# Nanobody variants against a DUF4143 domain-containing protein

The target is a DUF4143 domain-containing protein: MKKFERLYEIAKVLSEKTYGFLDIKGPGIGNYATNQFIAALRAQAIEEFGEDYSERNICGPNSLAVDFYFPDEGVIVEVALGLKNPNTEYEKDILKAIMAKDLGSKVEKLVFITKPGGAKKCNQPGRIAVKQWLLSANQIEMEVLDL

The starting nanobody, numbered sequentially and not by an antibody scheme, is: EVQLLESGGGLVQPGGSLRLSCAASGFTFRDNTMSWVRQAPGKGPEWVSGIYGWSGKTYYADSVQGRFTISRDNSKNTLYLQMNSLRAEDTAVYYCARTILLVSGGRVVPVFYLSRGQGTLVTVSS

Folding the sequences together gives this model.
């Protein structure tokens, strides 16, 4: 089991333990709940791994950070809870992964953790084409993991 | 298939000691948080102690703090519980479990069991 897979197990437990979390709707309310979820996940990941892999600024000298980066595995994990709905988070996080790789970080996989329905949405023609292009043009595999 | 096999239980006098072992297979042991959970007759399960796979951090229920020591040997895929100063109230079936531990402020606030063994009986009686 890789660390990103363990992170996903923790995230699933946290989402279930946060009563009603998966039923929260709307972008404004979703942003607040997303930030609380990521903060709890970061805290549990530090307990689990003994190291802080979160908020890694690997995309340049600006303020862009990825939610988690596991350098030995070459994996970026982004918590993008609204992927089942129209949003720009998908494309923004793909750009961050490409930037990180171009700047010299080991990036072989981009993992999204999202609410149920996100993986199905990301397999529709518009989004699947970007996933396929990311692999062929940038050698970055993408995986979308529903909570 | 995950397998967890507990051993080392038995009858012991109050104040005595026992060392429990749990042999694990079917998953990558070092990557997984492990716990001991006990169930006394007629009661629900009680989390006893846990140890993280990567960080190695340990946590204990208040009822056993200072008397029990959890440890692991990743080279042997084995979890241990050293139980000292045993009391009658420690009488229970002890289970080895693969878990998620959620910790807040140094306290374990929920414990989730992903899998557990068949248990080993510890009886503390004079």
């Amino acid at each position: 089991m890789k660390k990103f897979e363990r992170l996903y197990e923790i995230a699933k437990v946290l989402s279930e333990k946060t009563y009603g979390f998966l039923d929260i709707k709307g972008p404004g309310i979703g942003n607040y709940a997303t930030n609380q979820f990521i903060a709890a996940l970061r805290a549990q990941a530090i307990e689990e791994f003994g190291e802080d892999y979160s908020e890694r600024n690997i995309c340049g000298p600006n303020s862009l950070a990825v939610d988690f980066y596991f350098p030995d595995e070459g994996v970026i994990v982004e918590v993008a809870l609204g992927l089942k709905n129209p949003n720009t988070e998908y494309e923004k996080d793909i750009l961050k992964a490409i930037m990180a790789k171009d700047l010299g970080s080991k990036v072989e996989k981009l993992v999204f953790i999202t609410k149920p329905g996100g993986a199905k949405k990301c397999n529709q023609p518009g989004r699947i084409a970007v996933k396929q292009w990311l692999l062929s043009a940038n050698q970055i595999e993408m995986e979308v993991l529903d909570l | 298939e995950v397998q967890l096999l507990e051993s080392g239980g038995g009858l012991v006098q109050p104040g005595g000691s026992l060392r429990l072992s749990c042999a694990a297979s079917g998953f990558t042991f070092r990557d997984n948080t492990m716990s001991w959970v006990r169930q006394a007759p007629g009661k629900g399960p009680e989390w006893v102690s846990g140890i993280y796979g990567w960080s190695g951090k340990t946590y204990y229920a208040d009822s056993v703090q200072g008397r029990f020591t959890i440890s692991r040997d990743n080279s042997k895929n084995t979890l241990y519980l050293q139980m000292n100063s045993l009391r009658a109230e420690d009488t229970a079936v002890y289970y080895c479990a693969r878990t998620i531990l959620l910790v807040s402020g140094g306290r374990v606030v929920p414990v989730f069991y992903l899998s557990r063994g068949q248990g080993t009986l510890v009886t503390v009686s004079s």

Every complex described here is a computed model, and every binding outcome is predicted from such models, not measured.

## The end of CDR3 and the tip of CDR2

The L114I mutant, edited near the end of CDR3, leaves predicted binding essentially unchanged. L114 only grazes the target's R6 and E9, and isoleucine grazes R6 alone. Neither aliphatic side chain seems to offer much to these charged residues, and the starting design remains the incumbent.

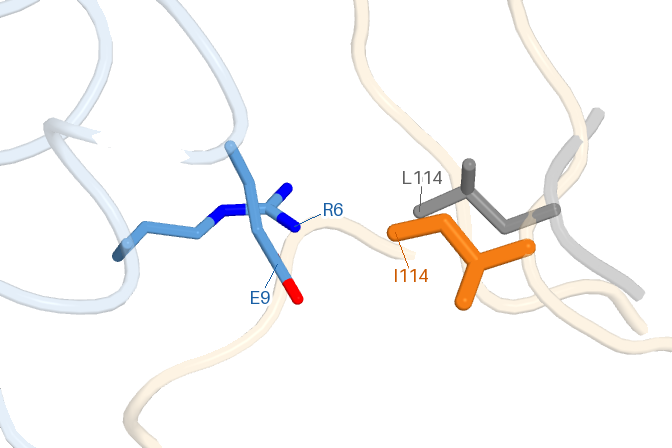
L114I beside target R6 and E9, with the old side chain in gray, the new one in orange and target residues in blue. Here and below, any dashes link polar atoms that lie close in one sampled model; the discussion ignores those that don't recur across predictions.

In CDR2, W54K gives a predicted loss. The tryptophan rests against the target's K3 and F49, whereas the lysine mutant cannot be placed reliably, so its contacts are unknown. Removing a broad aromatic surface and bringing a positive charge toward target K3 could both be unfavorable.

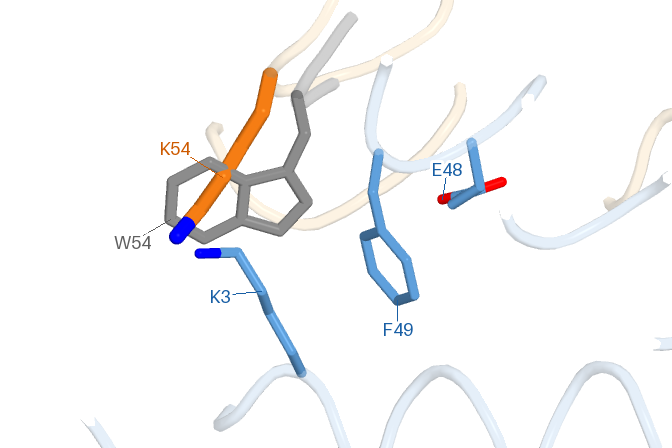
W54K laid onto the earlier design's pose, with target K3, E48 and F49.

A predicted loss also follows S55Y, at the next position. S55 hydrogen-bonds to the backbone of target E47, while its own backbone bonds to that of target E48. The tyrosine mutant yields no dependable model of the complex, but such a close approach of the chains plausibly leaves little room for a ring.

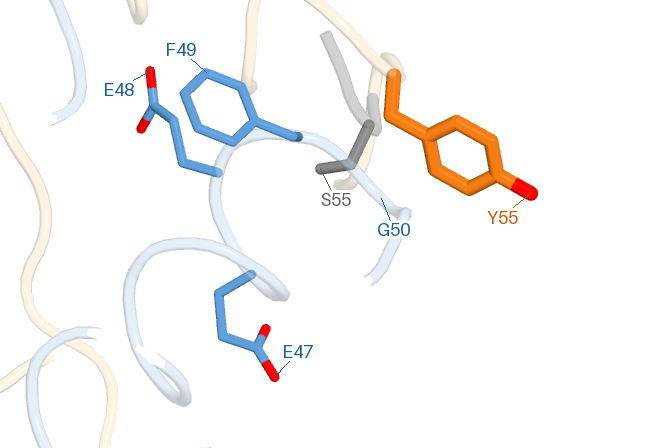
S55Y with target E47, E48, F49 and G50.

L114K brings a predicted gain and becomes the incumbent. The leucine's glancing contact with target R6 and E9 disappears, and the lysine has no persistent partner in this model. Nearby, binder Y113 gains hydrogen bonds to the same R6 and E9, while binder F112 leaves target V13. The benefit may come from a rearrangement of CDR3, since the lysine's own contacts do not explain it.

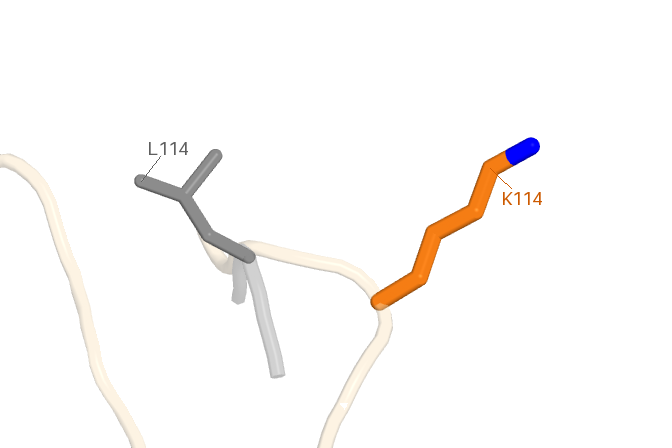
L114K with the old binder laid onto the new pose and no target residue near enough to be drawn.

On this background, S55T produces a predicted loss. Threonine lies against target F49, and binder W54 gains contact with target R6, but the serine's hydrogen bonds to the target backbone at E47 and E48 are gone. Keeping a hydroxyl is evidently not enough, perhaps because the branched side chain disturbs the close fit that those bonds require.

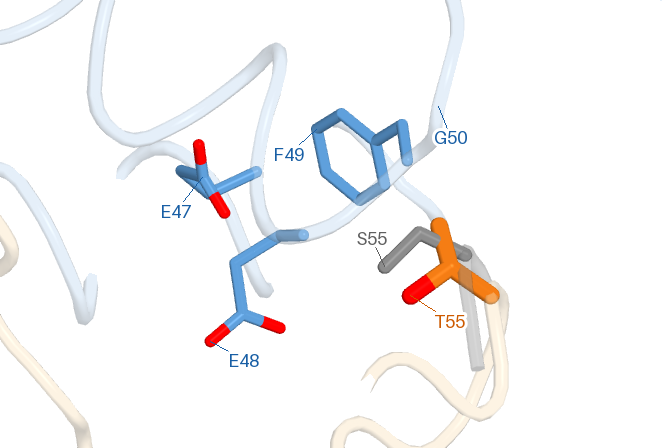
S55T with target E47, E48, F49 and G50.

## CDR1 and CDR3 along the target's N-terminal helix

Lengthening an acidic side chain in CDR1 with D31E yields a predicted gain, and the edit joins L114K in the incumbent. D31 touches target M1 and hydrogen-bonds to its backbone. E31 instead uses its own backbone to bond with target R6, which loses its hydrogen bond to binder T33. Because the charge is conserved and the new bond involves the main chain, the extra methylene may act by changing how the loop sits.

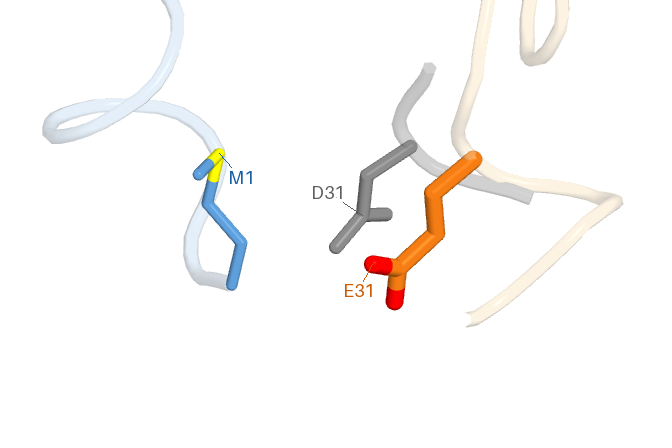
D31E beside target M1.

The CDR3 mutant P110D registers a predicted gain and is carried forward. Proline has no lasting contact with the target, whereas aspartate lies against target K17 and forms a salt bridge with it. Binder F112 also settles onto target V13 and K17, and binder V103 onto target E47. In exchange, binder V111 leaves target V13, and binder Y113 loses its hydrogen bond to target E9. Pairing with the lysine is a likely source of the gain, although removing proline's backbone constraint may also contribute.

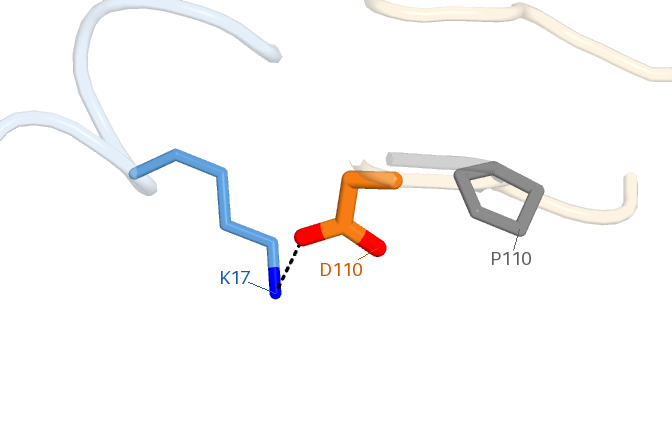
P110D beside target K17.

Against the incumbent, now D31E+P110D+L114K, the CDR1 edit T33D is a predicted loss. T33 hydrogen-bonds to target E48. Aspartate forms a salt bridge with target R6 but also puts a negative charge close to that glutamate. Further away, binder L102 gains contact with target L14, and binder F112 loses target K17. Replacing a hydrogen bond with repulsion appears to cost more than the new salt bridge returns, which shows why every charged neighbor of a position matters.

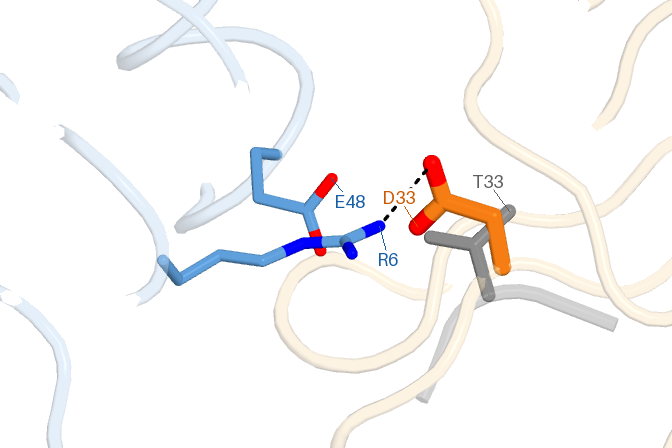
T33D with target R6 and E48.

Back in CDR3, K114S leads to a predicted loss. In the model of the present incumbent, K114 forms a salt bridge with target E9, despite lying near the like charge of target R6. Serine makes no stable contact. Target R6 trades the backbone of binder E31 for binder T33 and the T99 backbone, and binder K57 fits less closely against target E47. The result suggests that the lysine's reach and charge are useful here.

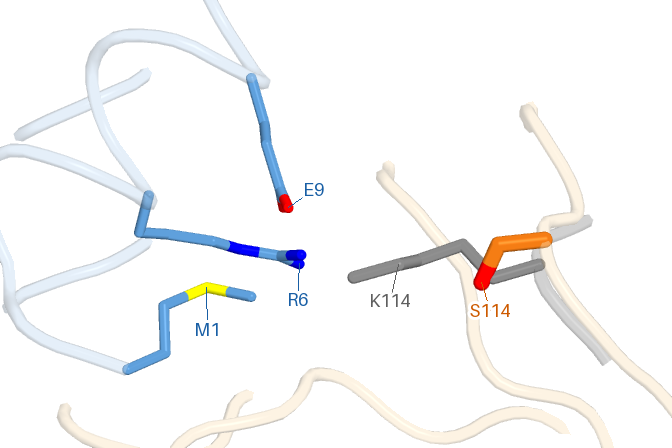
K114S with target M1, R6 and E9.

With K114Y, the predicted loss is large. Tyrosine still reaches target E9, but through a hydrogen bond in place of the salt bridge. Target R6 again switches from binder E31 to T33 and T99, and it also loses contact with binder W54, while binder F112 parts from target K17. Serine removes the charge too, so the greater penalty may reflect the difficulty of accommodating a rigid ring. The incumbent keeps K114.

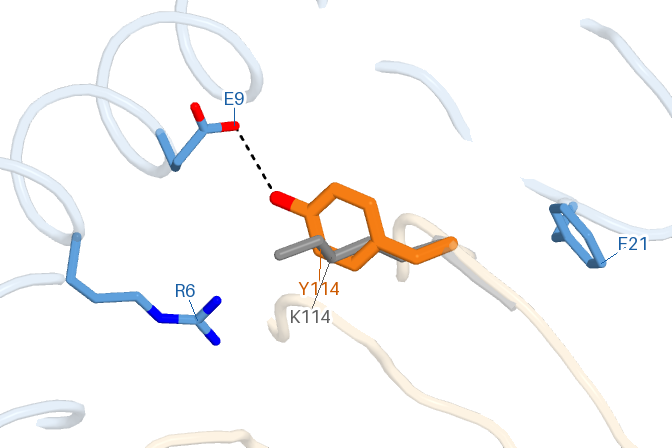
K114Y with the old binder laid onto the new pose, showing target R6, E9 and F21.

## CDR2 around target E47 and CDR3 around target V13

The CDR2 mutant Y52M shows a predicted loss. Methionine lies against target E47 and E48 just as tyrosine does, and binder L102 gains contact with target L14, so the contacts alone do not account for the result. A flat ring may cover the glutamates' aliphatic portions better than a flexible chain can.

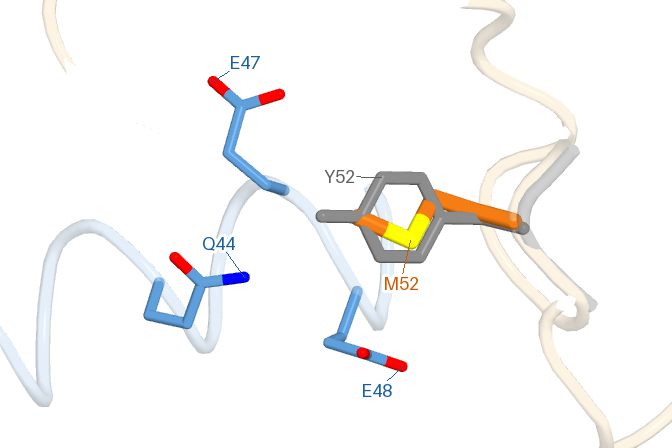
Y52M with target Q44, E47 and E48.

Y59H, also in CDR2, is predicted to be neutral, and the incumbent stands. Histidine preserves the tyrosine's hydrogen bond to target E47, although binder F112 loses contact with target K17. The position seems to depend more on offering the glutamate a hydrogen bond than on which ring supplies it.

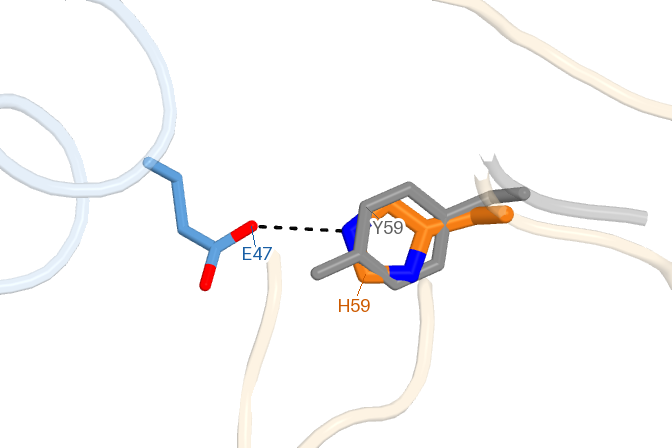
Y59H beside target E47.

Removing a ring from CDR3 with F112S makes no appreciable difference to predicted binding, and the edit is not retained. Phenylalanine spans target V13 and K17, while serine touches only V13, and binder L102 picks up target L14. The ring thus appears dispensable, possibly because other CDR3 residues already cover this part of the helix.

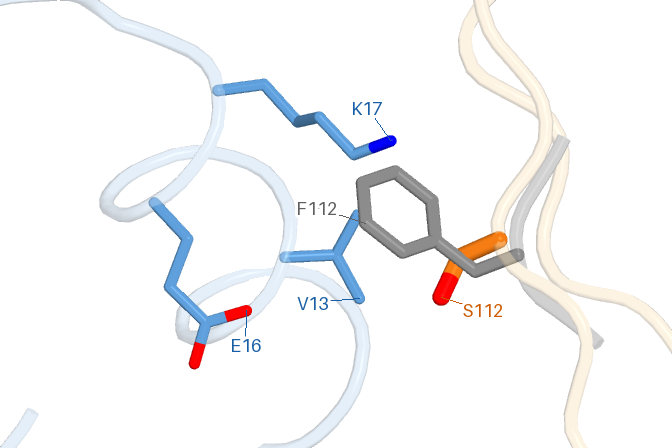
F112S with target V13, E16 and K17.

Y52H results in a predicted loss. The smaller, more polar ring keeps the tyrosine's contact with target E48 but gives up E47. Binder S55 gains a hydrogen bond to the backbone of target E48, and target R6 shifts from binder E31 to T33 and T99. Aromatic character alone therefore seems insufficient at position 52.

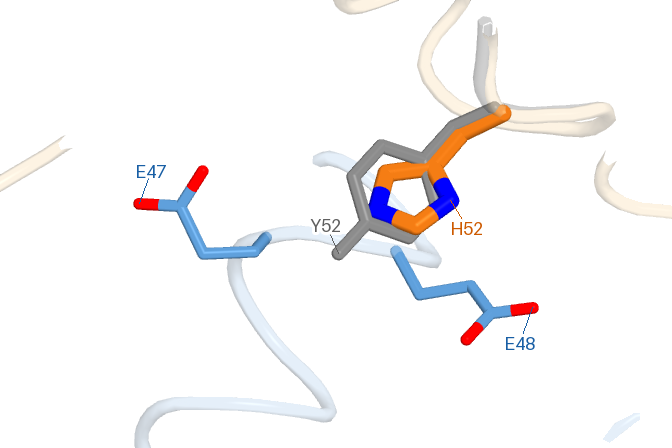
Y52H with target E47 and E48.

S55Y, now made on the D31E+P110D+L114K background, incurs a large predicted loss. This time the mutant can be placed, with its tyrosine against target G50. The serine's hydrogen bonds to the target backbone at E47 and E48 are absent, and binder K57 no longer nestles against target E47. As with threonine, added bulk probably prevents CDR2 from closing onto the end of this helix.

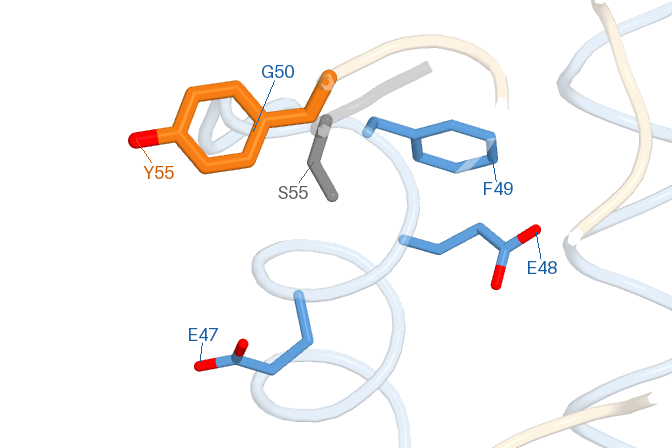
S55Y with target E47, E48, F49 and G50.

For Y52L, the outcome is a predicted loss. Leucine retains the tyrosine's contact with target E47 but loses E48, the reverse of histidine. Since methionine reaches both glutamates and still falls short, tyrosine's advantage probably lies in combining reach with a broad, rigid surface.

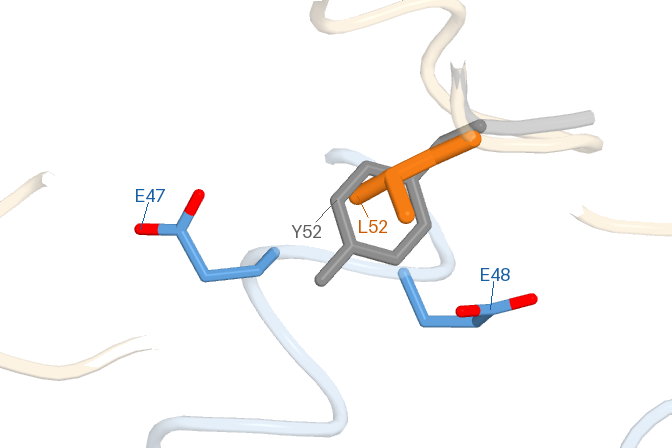
Y52L with target E47 and E48.

## The interface as a whole

The best design of the series is D31E+P110D+L114K, which has a confidently modelled interface and a large predicted gain over the start: EVQLLESGGGLVQPGGSLRLSCAASGFTFRENTMSWVRQAPGKGPEWVSGIYGWSGKTYYADSVQGRFTISRDNSKNTLYLQMNSLRAEDTAVYYCARTILLVSGGRVVDVFYKSRGQGTLVTVSS

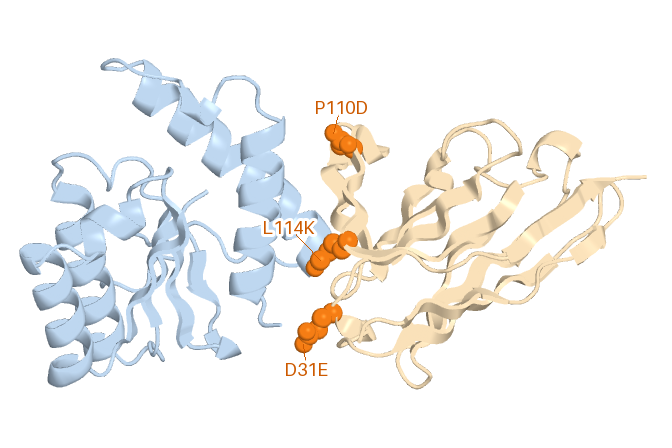
The whole final complex, with the target in pale blue, the binder in pale orange and the side chains that differ from the start as orange spheres.

Around target E47 and E48, the predictions favor a closely fitted CDR2. Binder position 55 does best with a small serine that permits hydrogen bonds to the target backbone, position 52 with a tyrosine across the glutamates, and position 54 with a tryptophan, which in the final model touches target K3, R6, E48 and F49. Target E47 also receives a salt bridge from binder K57 and a hydrogen bond from position 59, where tyrosine and histidine serve about equally. Beside target E48, a neutral threonine is preferred to aspartate at binder position 33.

Along the target's N-terminal helix, the predictions favor complementary charges, with binder D110 paired to target K17 and binder K114 to target E9. Glutamate is preferred to aspartate at binder position 31, which in the final model bonds to the backbone of target M1 and, through its own backbone, to target R6. Binder I100 and L102 provide hydrophobic cover for target V13, although no mutant tests them, and the ring of binder F112 appears optional.

The changes to avoid, according to these models, are added bulk at binder position 55, a smaller or more flexible side chain at 52, lysine in place of the ring at 54, a negative charge at 33, and an uncharged replacement for K114, especially tyrosine.